# Designing a minibinder for a Clostridium M23 peptidase

The target is an M23 family metallopeptidase from Clostridium, possibly a single domain of it.

Target sequence: MILDYSMDSTVYFPTLDQYKCNPALIIQGDVSEPVAAPAEAQVTEVGSNEEIGNYVVLDLGSGYTAVCGQLKDVQVAQKQYVAKDTILGYVAEPTKYYSIEGNNVYFELMHDGEPVDALDYLE

Starting binder: SAIRRRVFEKMVYYKRQIRRLKEKNPELFKRAKAVFDAGRSEANQTPDPEIMEKLSEEAFAEIEAILAQQ

The predicted pose of the binder on its target:
């Protein structure tokens, strides 16, 4: 983990040199390391933006949604159903928004559209 | 990066121990959770990784002391 989740207080973001809330975990990874689905899900979106690069959105059921970003070579498509541990893609070099933080996976977990602390769901 | 990994692994460990405490001793659970949450918030606002680790370790030590009271 490079940057921690926090919605009730701020996190320091070195690249931006800013203090802001973080809806996600910024997880250290090595370039080309495989990124796997955390649970069975339906892929609802495959996209790209300047902040998190290539990303995949997963519907995990029961109101849970996950976003996995900073990807390259995305292996899945919109509407595809995936099992736990299905490879979604691979860790890319970071976007310019995370250059100081370094190589990472962006992982945001939501429940009913609200960011939640993924740490509470790890075993 | 090695520092952040060590801190994260301990965060997972202590979060689990605190979670288990909830059923056994709700009063100690509240105290340990407060320490964990405060330490996490302070670490998240600390740019220097070595200082961040020191602050995190102080919180973990306090949580250990609370766990020893169960």
């Amino acid at each position: 983990m490079i940057l921690d989740y926090s919605m009730d207080s701020t996190v320091y973001f070195p690249t931006l040199d800013q203090y802001k809330c973080n809806p996600a975990l910024i997880i250290q990874g090595d370039v080309s390391e495989p990124v796997a689905a955390p649970a069975e899900a339906q892929v609802t979106e495959v996209g790209s933006n300047e902040e998190i690069g290539n990303y995949v959105v997963l519907d995990l059921g029961s109101g849970y949604t996950a976003v996995c970003g900073q990807l390259k070579d995305v292996q899945v498509a919109q509407k595809q159903y995936v099992a736990k541990d299905t490879i979604l893609g691979y860790v890319a070099e970071p976007t310019k928004y995370y250059s100081i933080e370094g190589n990472n996976v962006y992982f945001e977990l939501m429940h009913d559209g609200e960011p939640v602390d993924a740490l509470d769901y790890l075993e | 990066s090695a520092i952040r990994r060590r801190v994260f692994e301990k965060m997972v460990y202590y979060k689990r121990q605190i979670r288990r405490l909830k059923e056994k001793n709700p009063e100690l659970f509240k105290r340990a959770k407060a320490v964990f949450d405060a330490g996490r918030s302070e670490a998240n606002q600390t740019p220097d990784p070595e200082i961040m680790e020191k602050l995190s370790e102080e919180a973990f030590a306090e949580i250990e002391a609370i766990l020893a009271q169960q």

All structures and outcomes here are computed predictions, untested by experiment.

## Step 1: E62K

Q: The binder's E62, in helix 3, has no lasting contact with the target. Is it true that E62K leaves predicted binding unaffected?

A: Yes, essentially unaffected. Lysine makes no stable contact either, so the charge reversal probably goes unfelt. The starting design remains the baseline, the best design so far.

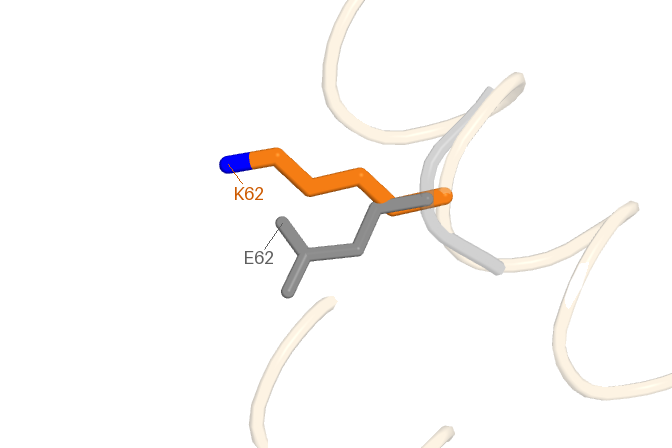
E62K with no target residue near enough to draw; close-ups show the old side chain in gray, the new in orange and target residues in blue. Dashes in these pictures mark polar contacts in a single prediction; the text goes by what most predictions agree on, which may be fewer bonds.

## Step 2: R4L, M11I, R16I, R40H

Q: In binder helix 1, R4 rests on target I2, M11 rests on target M1, and R16 hydrogen-bonds to the target's E123 backbone. In helix 2, R40 forms salt bridges with target D4 and D117. Is R4L with M11I, R16I and R40H predicted to improve on the baseline?

A: No, it is a large step backward, with no reliable bound structure. Removing arginines beside an acidic surface may contribute, but no single change can be blamed. The baseline stands.

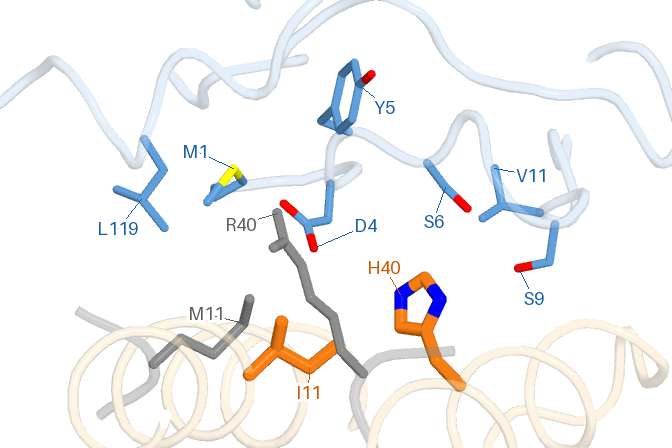
R40H and M11I with target residues including M1, D4 and L119.

## Step 3: K15Y

Q: The binder's K15, in helix 1, forms a salt bridge with target D120. Would swapping the baseline for K15Y improve the predicted hit?

A: Yes, an improvement. Tyrosine hydrogen-bonds to D120 and lies against target L119, while binder V12 gains contact with target L122. The ring probably covers greasy surface while its hydroxyl keeps the acid partnered. K15Y joins the baseline.

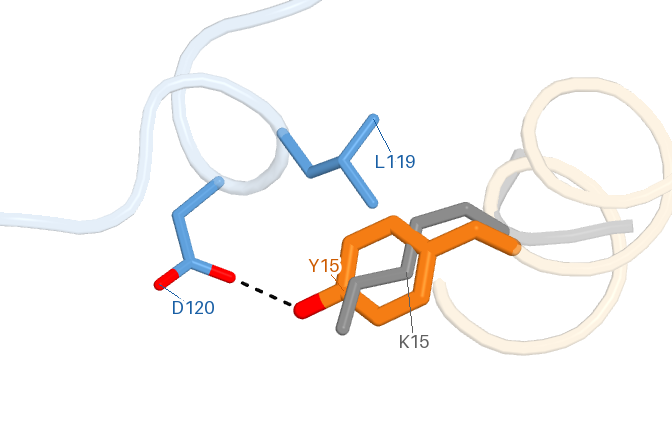
K15Y beside target L119 and D120.

## Step 4: Y15R

Q: The binder's Y15 now engages target L119 and D120. Does Y15R lose predicted affinity?

A: Yes, affinity is lost in the model, even though arginine touches L119 and forms salt bridges with target D117 and D120. With lysine also trailing tyrosine, a firm ring seems to suit this spot better than a flexible, charged chain. Y15 stays.

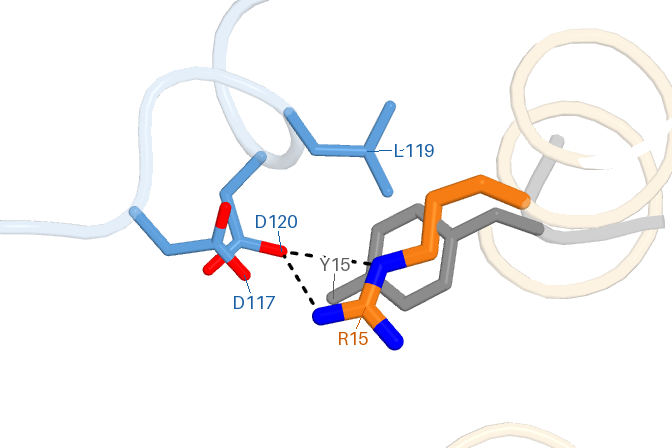
Y15R among target D117, L119 and D120.

## Step 5: R40K

Q: The binder's R40 pairs with target D4 and D117 and leans on L119. Is R40K expected to make the binder stickier?

A: No, it is predicted to be far less sticky, and its placement becomes uncertain. Lysine keeps the charge, but probably cannot span both acids as arginine's broad guanidinium group does. R40 stays.

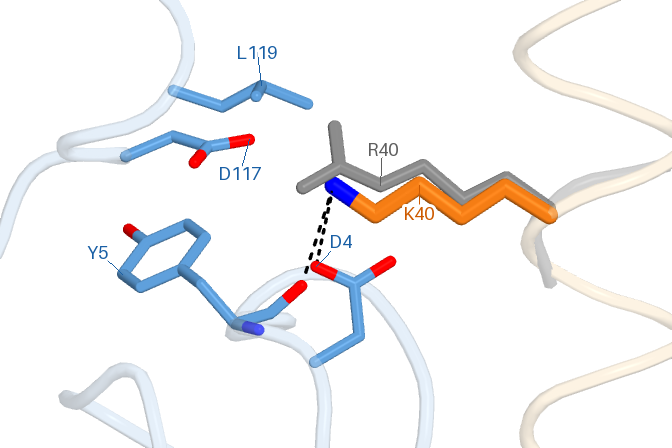
R40K near target D4, Y5, D117 and L119.

## Step 6: R4K

Q: In the baseline, binder R4 only grazes target M1 and I2. Is it true that R4K leaves predicted binding unaffected?

A: No, predicted binding rises. Lysine hydrogen-bonds to the I2 backbone, suggesting that its compact amine reaches a carbonyl that arginine misses. R4K is carried forward with K15Y.

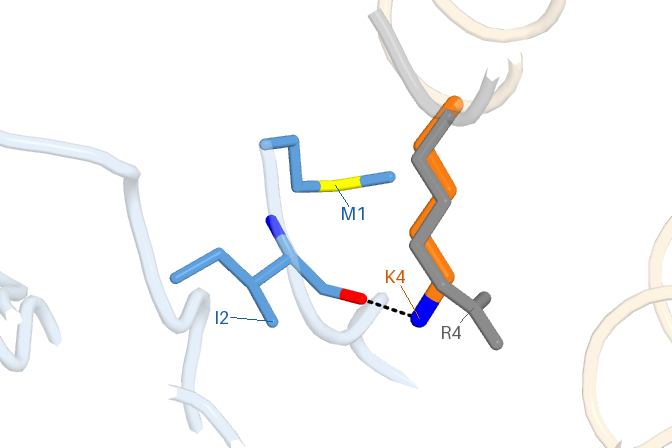
R4K beside target M1 and I2.

## Step 7: Q45W

Q: The binder's Q45, in helix 2, hydrogen-bonds to target T10 and rests against Y19. Is Q45W predicted to beat the baseline?

A: No, it falls far behind, without a dependable binding position. Tryptophan probably cannot reproduce the amide's bonding to T10, and may also crowd the site. Q45 stays.

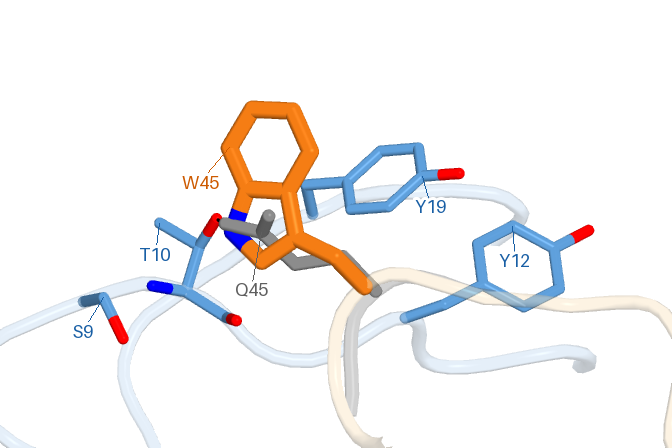
Q45W near target S9, T10, Y12 and Y19.

## Step 8: K4D

Q: The binder's K4 donates a hydrogen bond to the target's I2 backbone. Would adopting K4D improve the predicted hit?

A: No, a setback. Aspartate sits against target M1 and I2, and its backbone bonds to that of M1. Binder M11, R16 and Q45 also gain contacts with target M1, E123 and the T10 backbone, respectively. These apparently fail to make up for losing lysine's bond, which a carboxylate cannot donate. K4 stays.

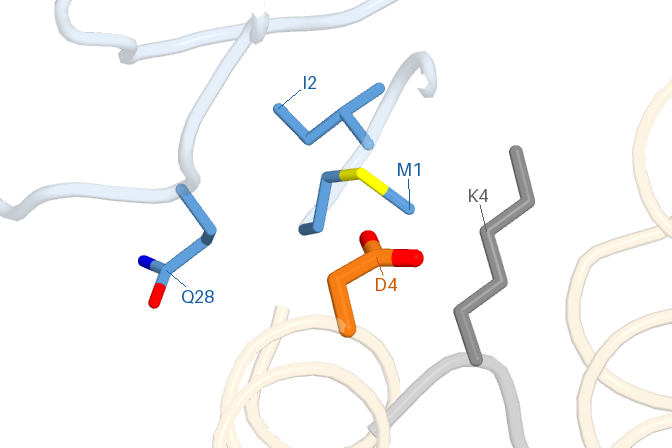
K4D near target M1, I2 and Q28.

## Step 9: F8S, E23K, F29Y, S41T

Q: Binder F8, in helix 1, lies on target M1, and S41, in helix 2, hydrogen-bonds to target S9. Binder E23 and F29 have no persistent target contact. Does combining F8S, E23K, F29Y and S41T lose predicted affinity?

A: No, it gains affinity in the model. S8 still touches M1 and now hydrogen-bonds to its backbone, T41 only brushes S9, and K23 and Y29 stay uninvolved. Binder M11 gains contact with M1, and Q45 bonds to the target's T10 backbone. Better seating of the target's N-terminus is a plausible reason, though no change is isolated. All four enter the baseline.

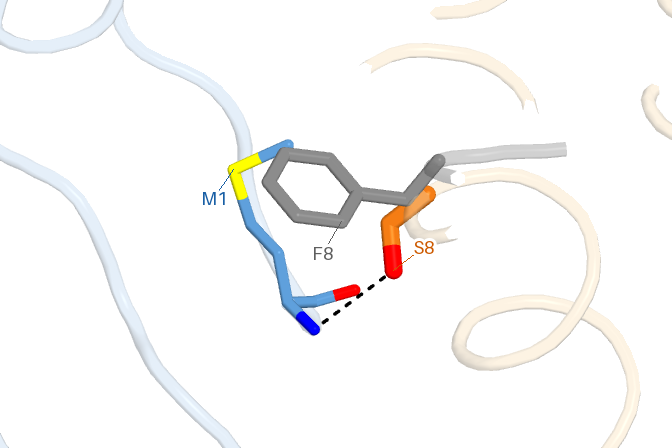
F8S beside target M1.

## Step 10: K4R

Q: The binder's K4 both rests on target I2 and bonds to its backbone. Is K4R expected to make this baseline stickier?

A: No, it is predicted to be much less sticky. Arginine still touches I2 but loses the hydrogen bond. As in step 6, the shape of the donor seems to matter beyond its charge. K4 stays.

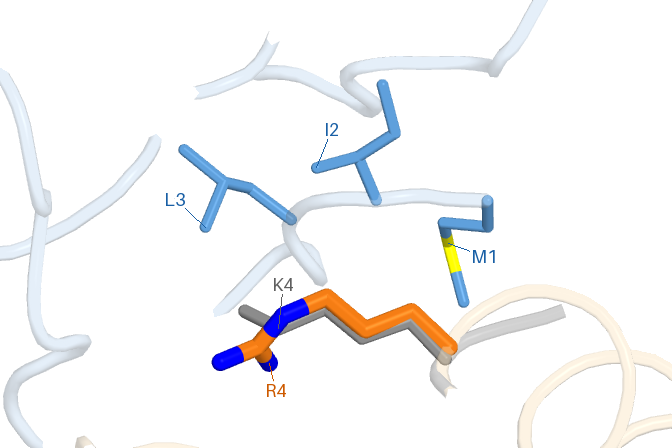
K4R beside target M1, I2 and L3.

## Step 11: K4E, Y15D, Q45I, P47D

Q: Binder K4 holds target I2, Y15 covers L119 and D120, Q45 bonds to T10, and the loop residue P47 sits on target Y12. Is it true that K4E, Y15D, Q45I and P47D together leave predicted binding unaffected?

A: No, predicted binding drops sharply, and no convincing complex emerges. Added acids may repel this acidic target, but several contacts are disturbed at once. None of the changes is kept.

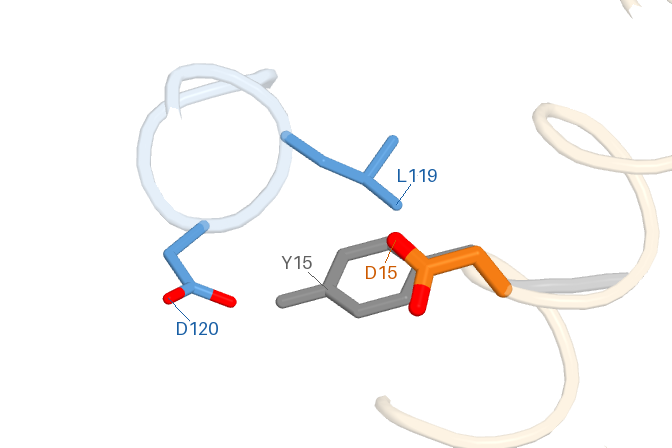
Y15D, overlaid on the baseline's pose, with target L119 and D120.

## Step 12: Q45Y

Q: The binder's Q45 hydrogen-bonds to both the side chain and backbone of target T10. Is Q45Y predicted to be an improvement?

A: No, it is a major step backward, with no trustworthy pose. Tyrosine has a polar tip, but probably places it poorly for T10. The baseline is unchanged.

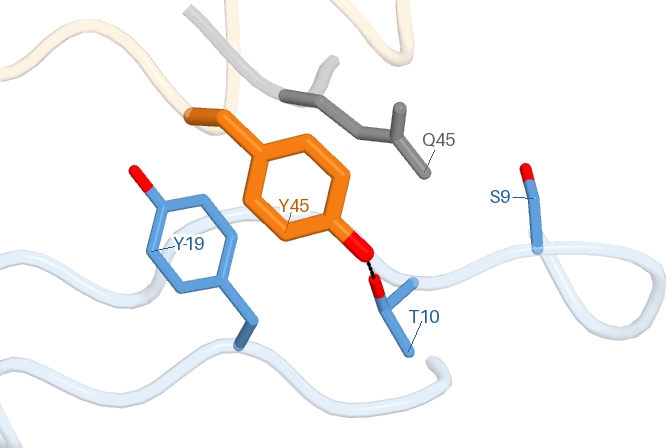
Q45Y near target S9, T10 and Y19.

## Step 13: Q45T

Q: Would replacing the same T10-bonding glutamine through Q45T improve the predicted hit?

A: No, a large setback, and the binder's position is unresolved. Threonine is small and polar, so bulk alone cannot explain the losses here. The site seems to need glutamine's reach and its amide, which both donates and accepts hydrogen bonds. Q45 stays.

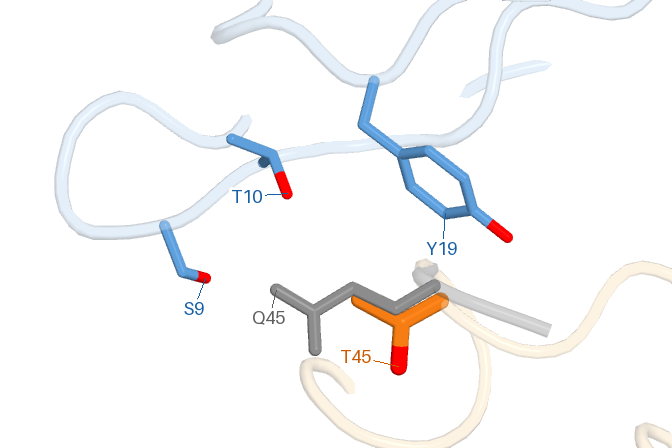
Q45T near target S9, T10 and Y19.

## Step 14: K4R, Y15L, N44F, Q45I

Q: Binder N44, in helix 2, hydrogen-bonds to target D4, nestles against D4 and V11, and pairs backbones with Y12. Binder K4, Y15 and Q45 bond to target I2, D120 and T10, respectively. Does combining K4R, Y15L, N44F and Q45I lose predicted affinity?

A: Yes, much predicted affinity is lost, and no clear binding mode remains. Nonpolar replacements probably leave polar partners unsatisfied, though K4R already costs heavily alone. The baseline holds.

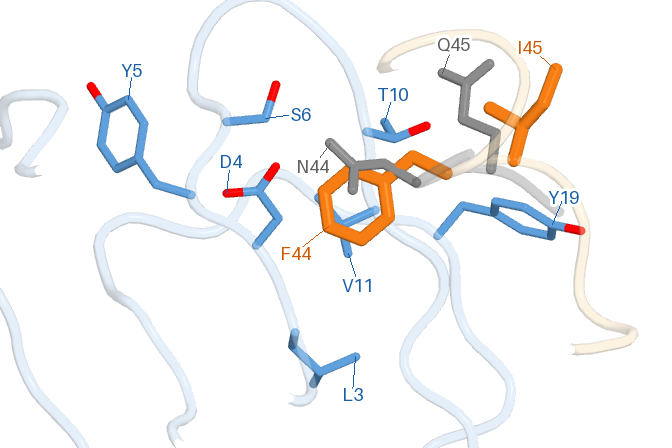
N44F and Q45I, overlaid on the baseline's pose, with target residues including D4, T10, V11 and Y19.

## Step 15: Y15I, F36N, R40K, Q45S

Q: Binder Y15 and F36, the latter in helix 2, both lie on target L119. Binder R40 pairs with target D4 and D117, and Q45 bonds to T10. Are Y15I, F36N, R40K and Q45S together expected to make the binder stickier?

A: No, the model finds it far less sticky and cannot place it reliably. Losing the rings over L119 may hurt, but R40K could be enough, given step 5. Nothing is carried forward.

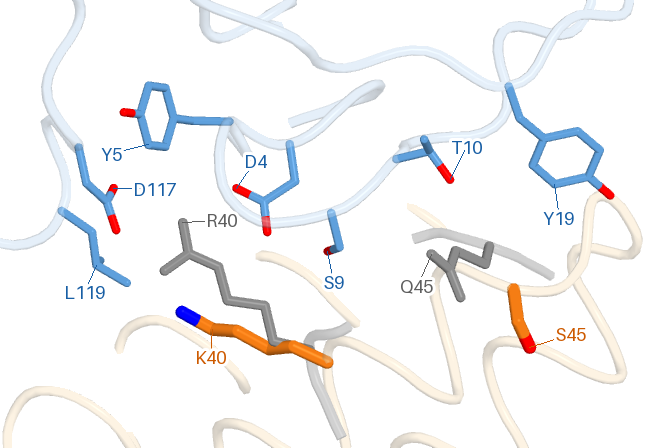
R40K and Q45S, overlaid on the baseline's pose, with target residues including D4, T10 and D117.

## Step 16: S8N, Y15R, T41A, M52A

Q: Binder S8 bonds to the target's M1 backbone, Y15 covers target L119 and D120, and T41 skims target S9. Binder M52, in helix 3, has no regular target contact. Is it true that S8N, Y15R, T41A and M52A together leave predicted binding unaffected?

A: No, predicted binding falls steeply, with no settled pose. Y15R caused a smaller loss on an earlier baseline, so the other changes may add to it. All are dropped.

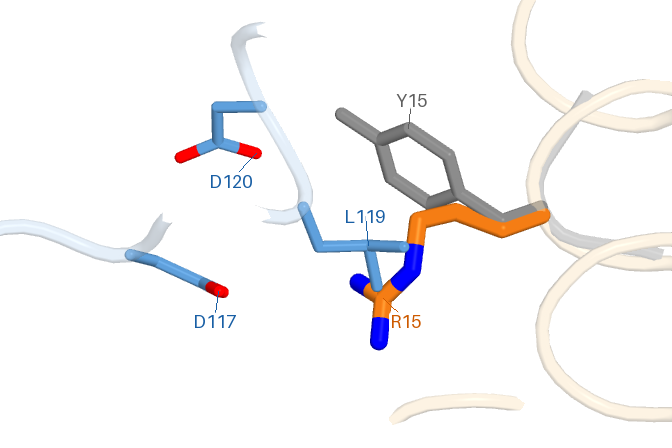
Y15R, overlaid on the baseline's pose, with target D117, L119 and D120.

## Step 17: M11I

Q: The binder's M11 lies against target M1. Is M11I predicted to improve on the baseline?

A: No, it does far worse and yields no credible complex. Both side chains are hydrophobic, but the shorter, branched isoleucine may be unable to mould around M1. M11 stays.

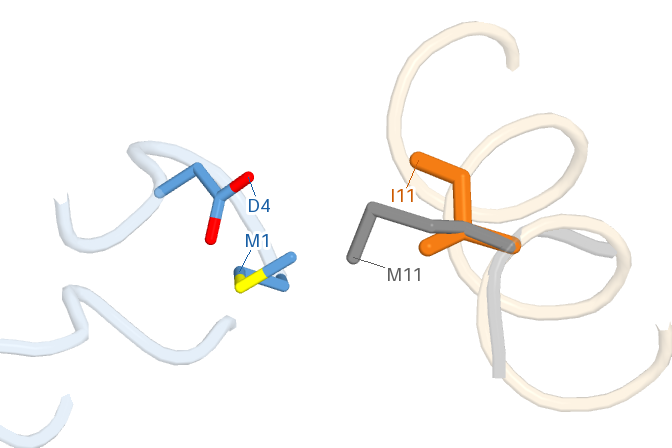
M11I, overlaid on the baseline's pose, with target M1 and D4.

## Step 18: K4L

Q: Binder K4 touches target I2 and bonds to its backbone. Would switching to K4L improve the predicted hit?

A: No, a severe setback. Leucine makes only glancing contact with target M1 and I2, and binder R16 loses its bond to the target's E123 backbone. Hydrophobicity seems a poor substitute for lysine's donor. K4 stays.

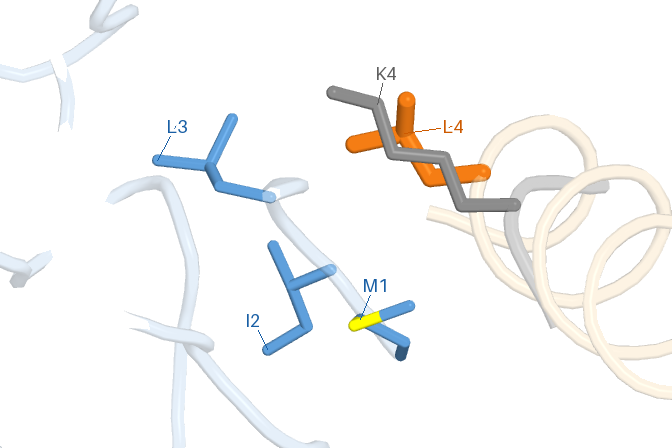
K4L beside target M1, I2 and L3.

## Step 19: K4V, R40S, T41Q, N44M

Q: Binder K4 bonds to target I2, R40 pairs with D4 and D117, T41 brushes S9, and N44 engages D4, V11 and Y12. Does combining K4V, R40S, T41Q and N44M lose predicted affinity?

A: Yes, the predicted loss is large, and the bound arrangement is in doubt. Target D4 loses its polar partners as they stood, which may contribute, but the changes cannot be separated. The baseline stands.

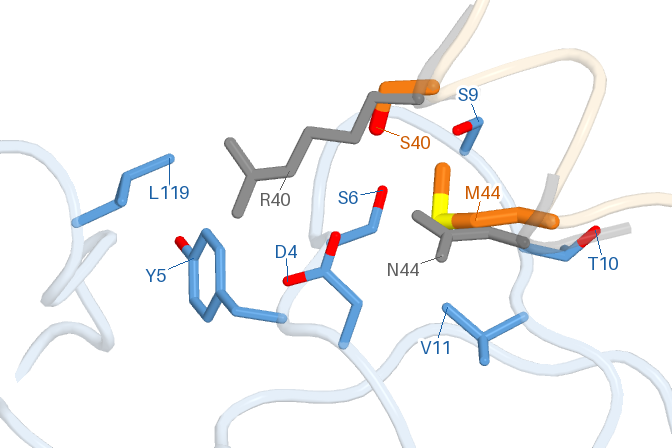
N44M and R40S, overlaid on the baseline's pose, with target residues including D4, V11 and L119.

## The best design

The step 9 design is the best overall, carrying R4K, F8S, K15Y, E23K, F29Y and S41T. It has a confidently modelled interface and is predicted to bind far better than the start.

Final binder: SAIKRRVSEKMVYYYRQIRRLKKKNPELYKRAKAVFDAGRTEANQTPDPEIMEKLSEEAFAEIEAILAQQ

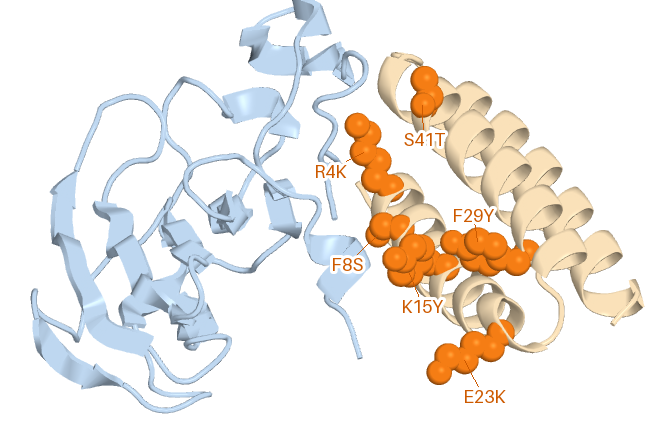
The whole final complex, with the target pale blue, the binder pale orange and side chains that differ from the start as orange spheres.

## What this target wants

At the target's N-terminus, the predictions favor lysine at binder position 4, bonding to the I2 backbone, and flexible methionine at 11 against M1. Serine at 8 also bonds to M1, though its benefit is not isolated.

Around the target's acids, they favor arginine at binder position 40 to span D4 and D117, and tyrosine at 15 to cover L119 while bonding to D120. At target T10, they favor glutamine at 45 over both larger and smaller replacements.

Other modelled contacts lack individual tests. Binder N44 engages target D4, V11 and Y12; binder F36, V12 and P47 rest on target L119, L122 and Y12, respectively; and binder S1, R16 and R19 bond to target Q28 and the E123 and L122 backbones, respectively.

The predictions argue against a positive residue at 15, an acid or leucine at 4, and rings at 45. They also warn against assuming that similar residues are interchangeable: K4R, R40K and M11I each bring a large predicted loss.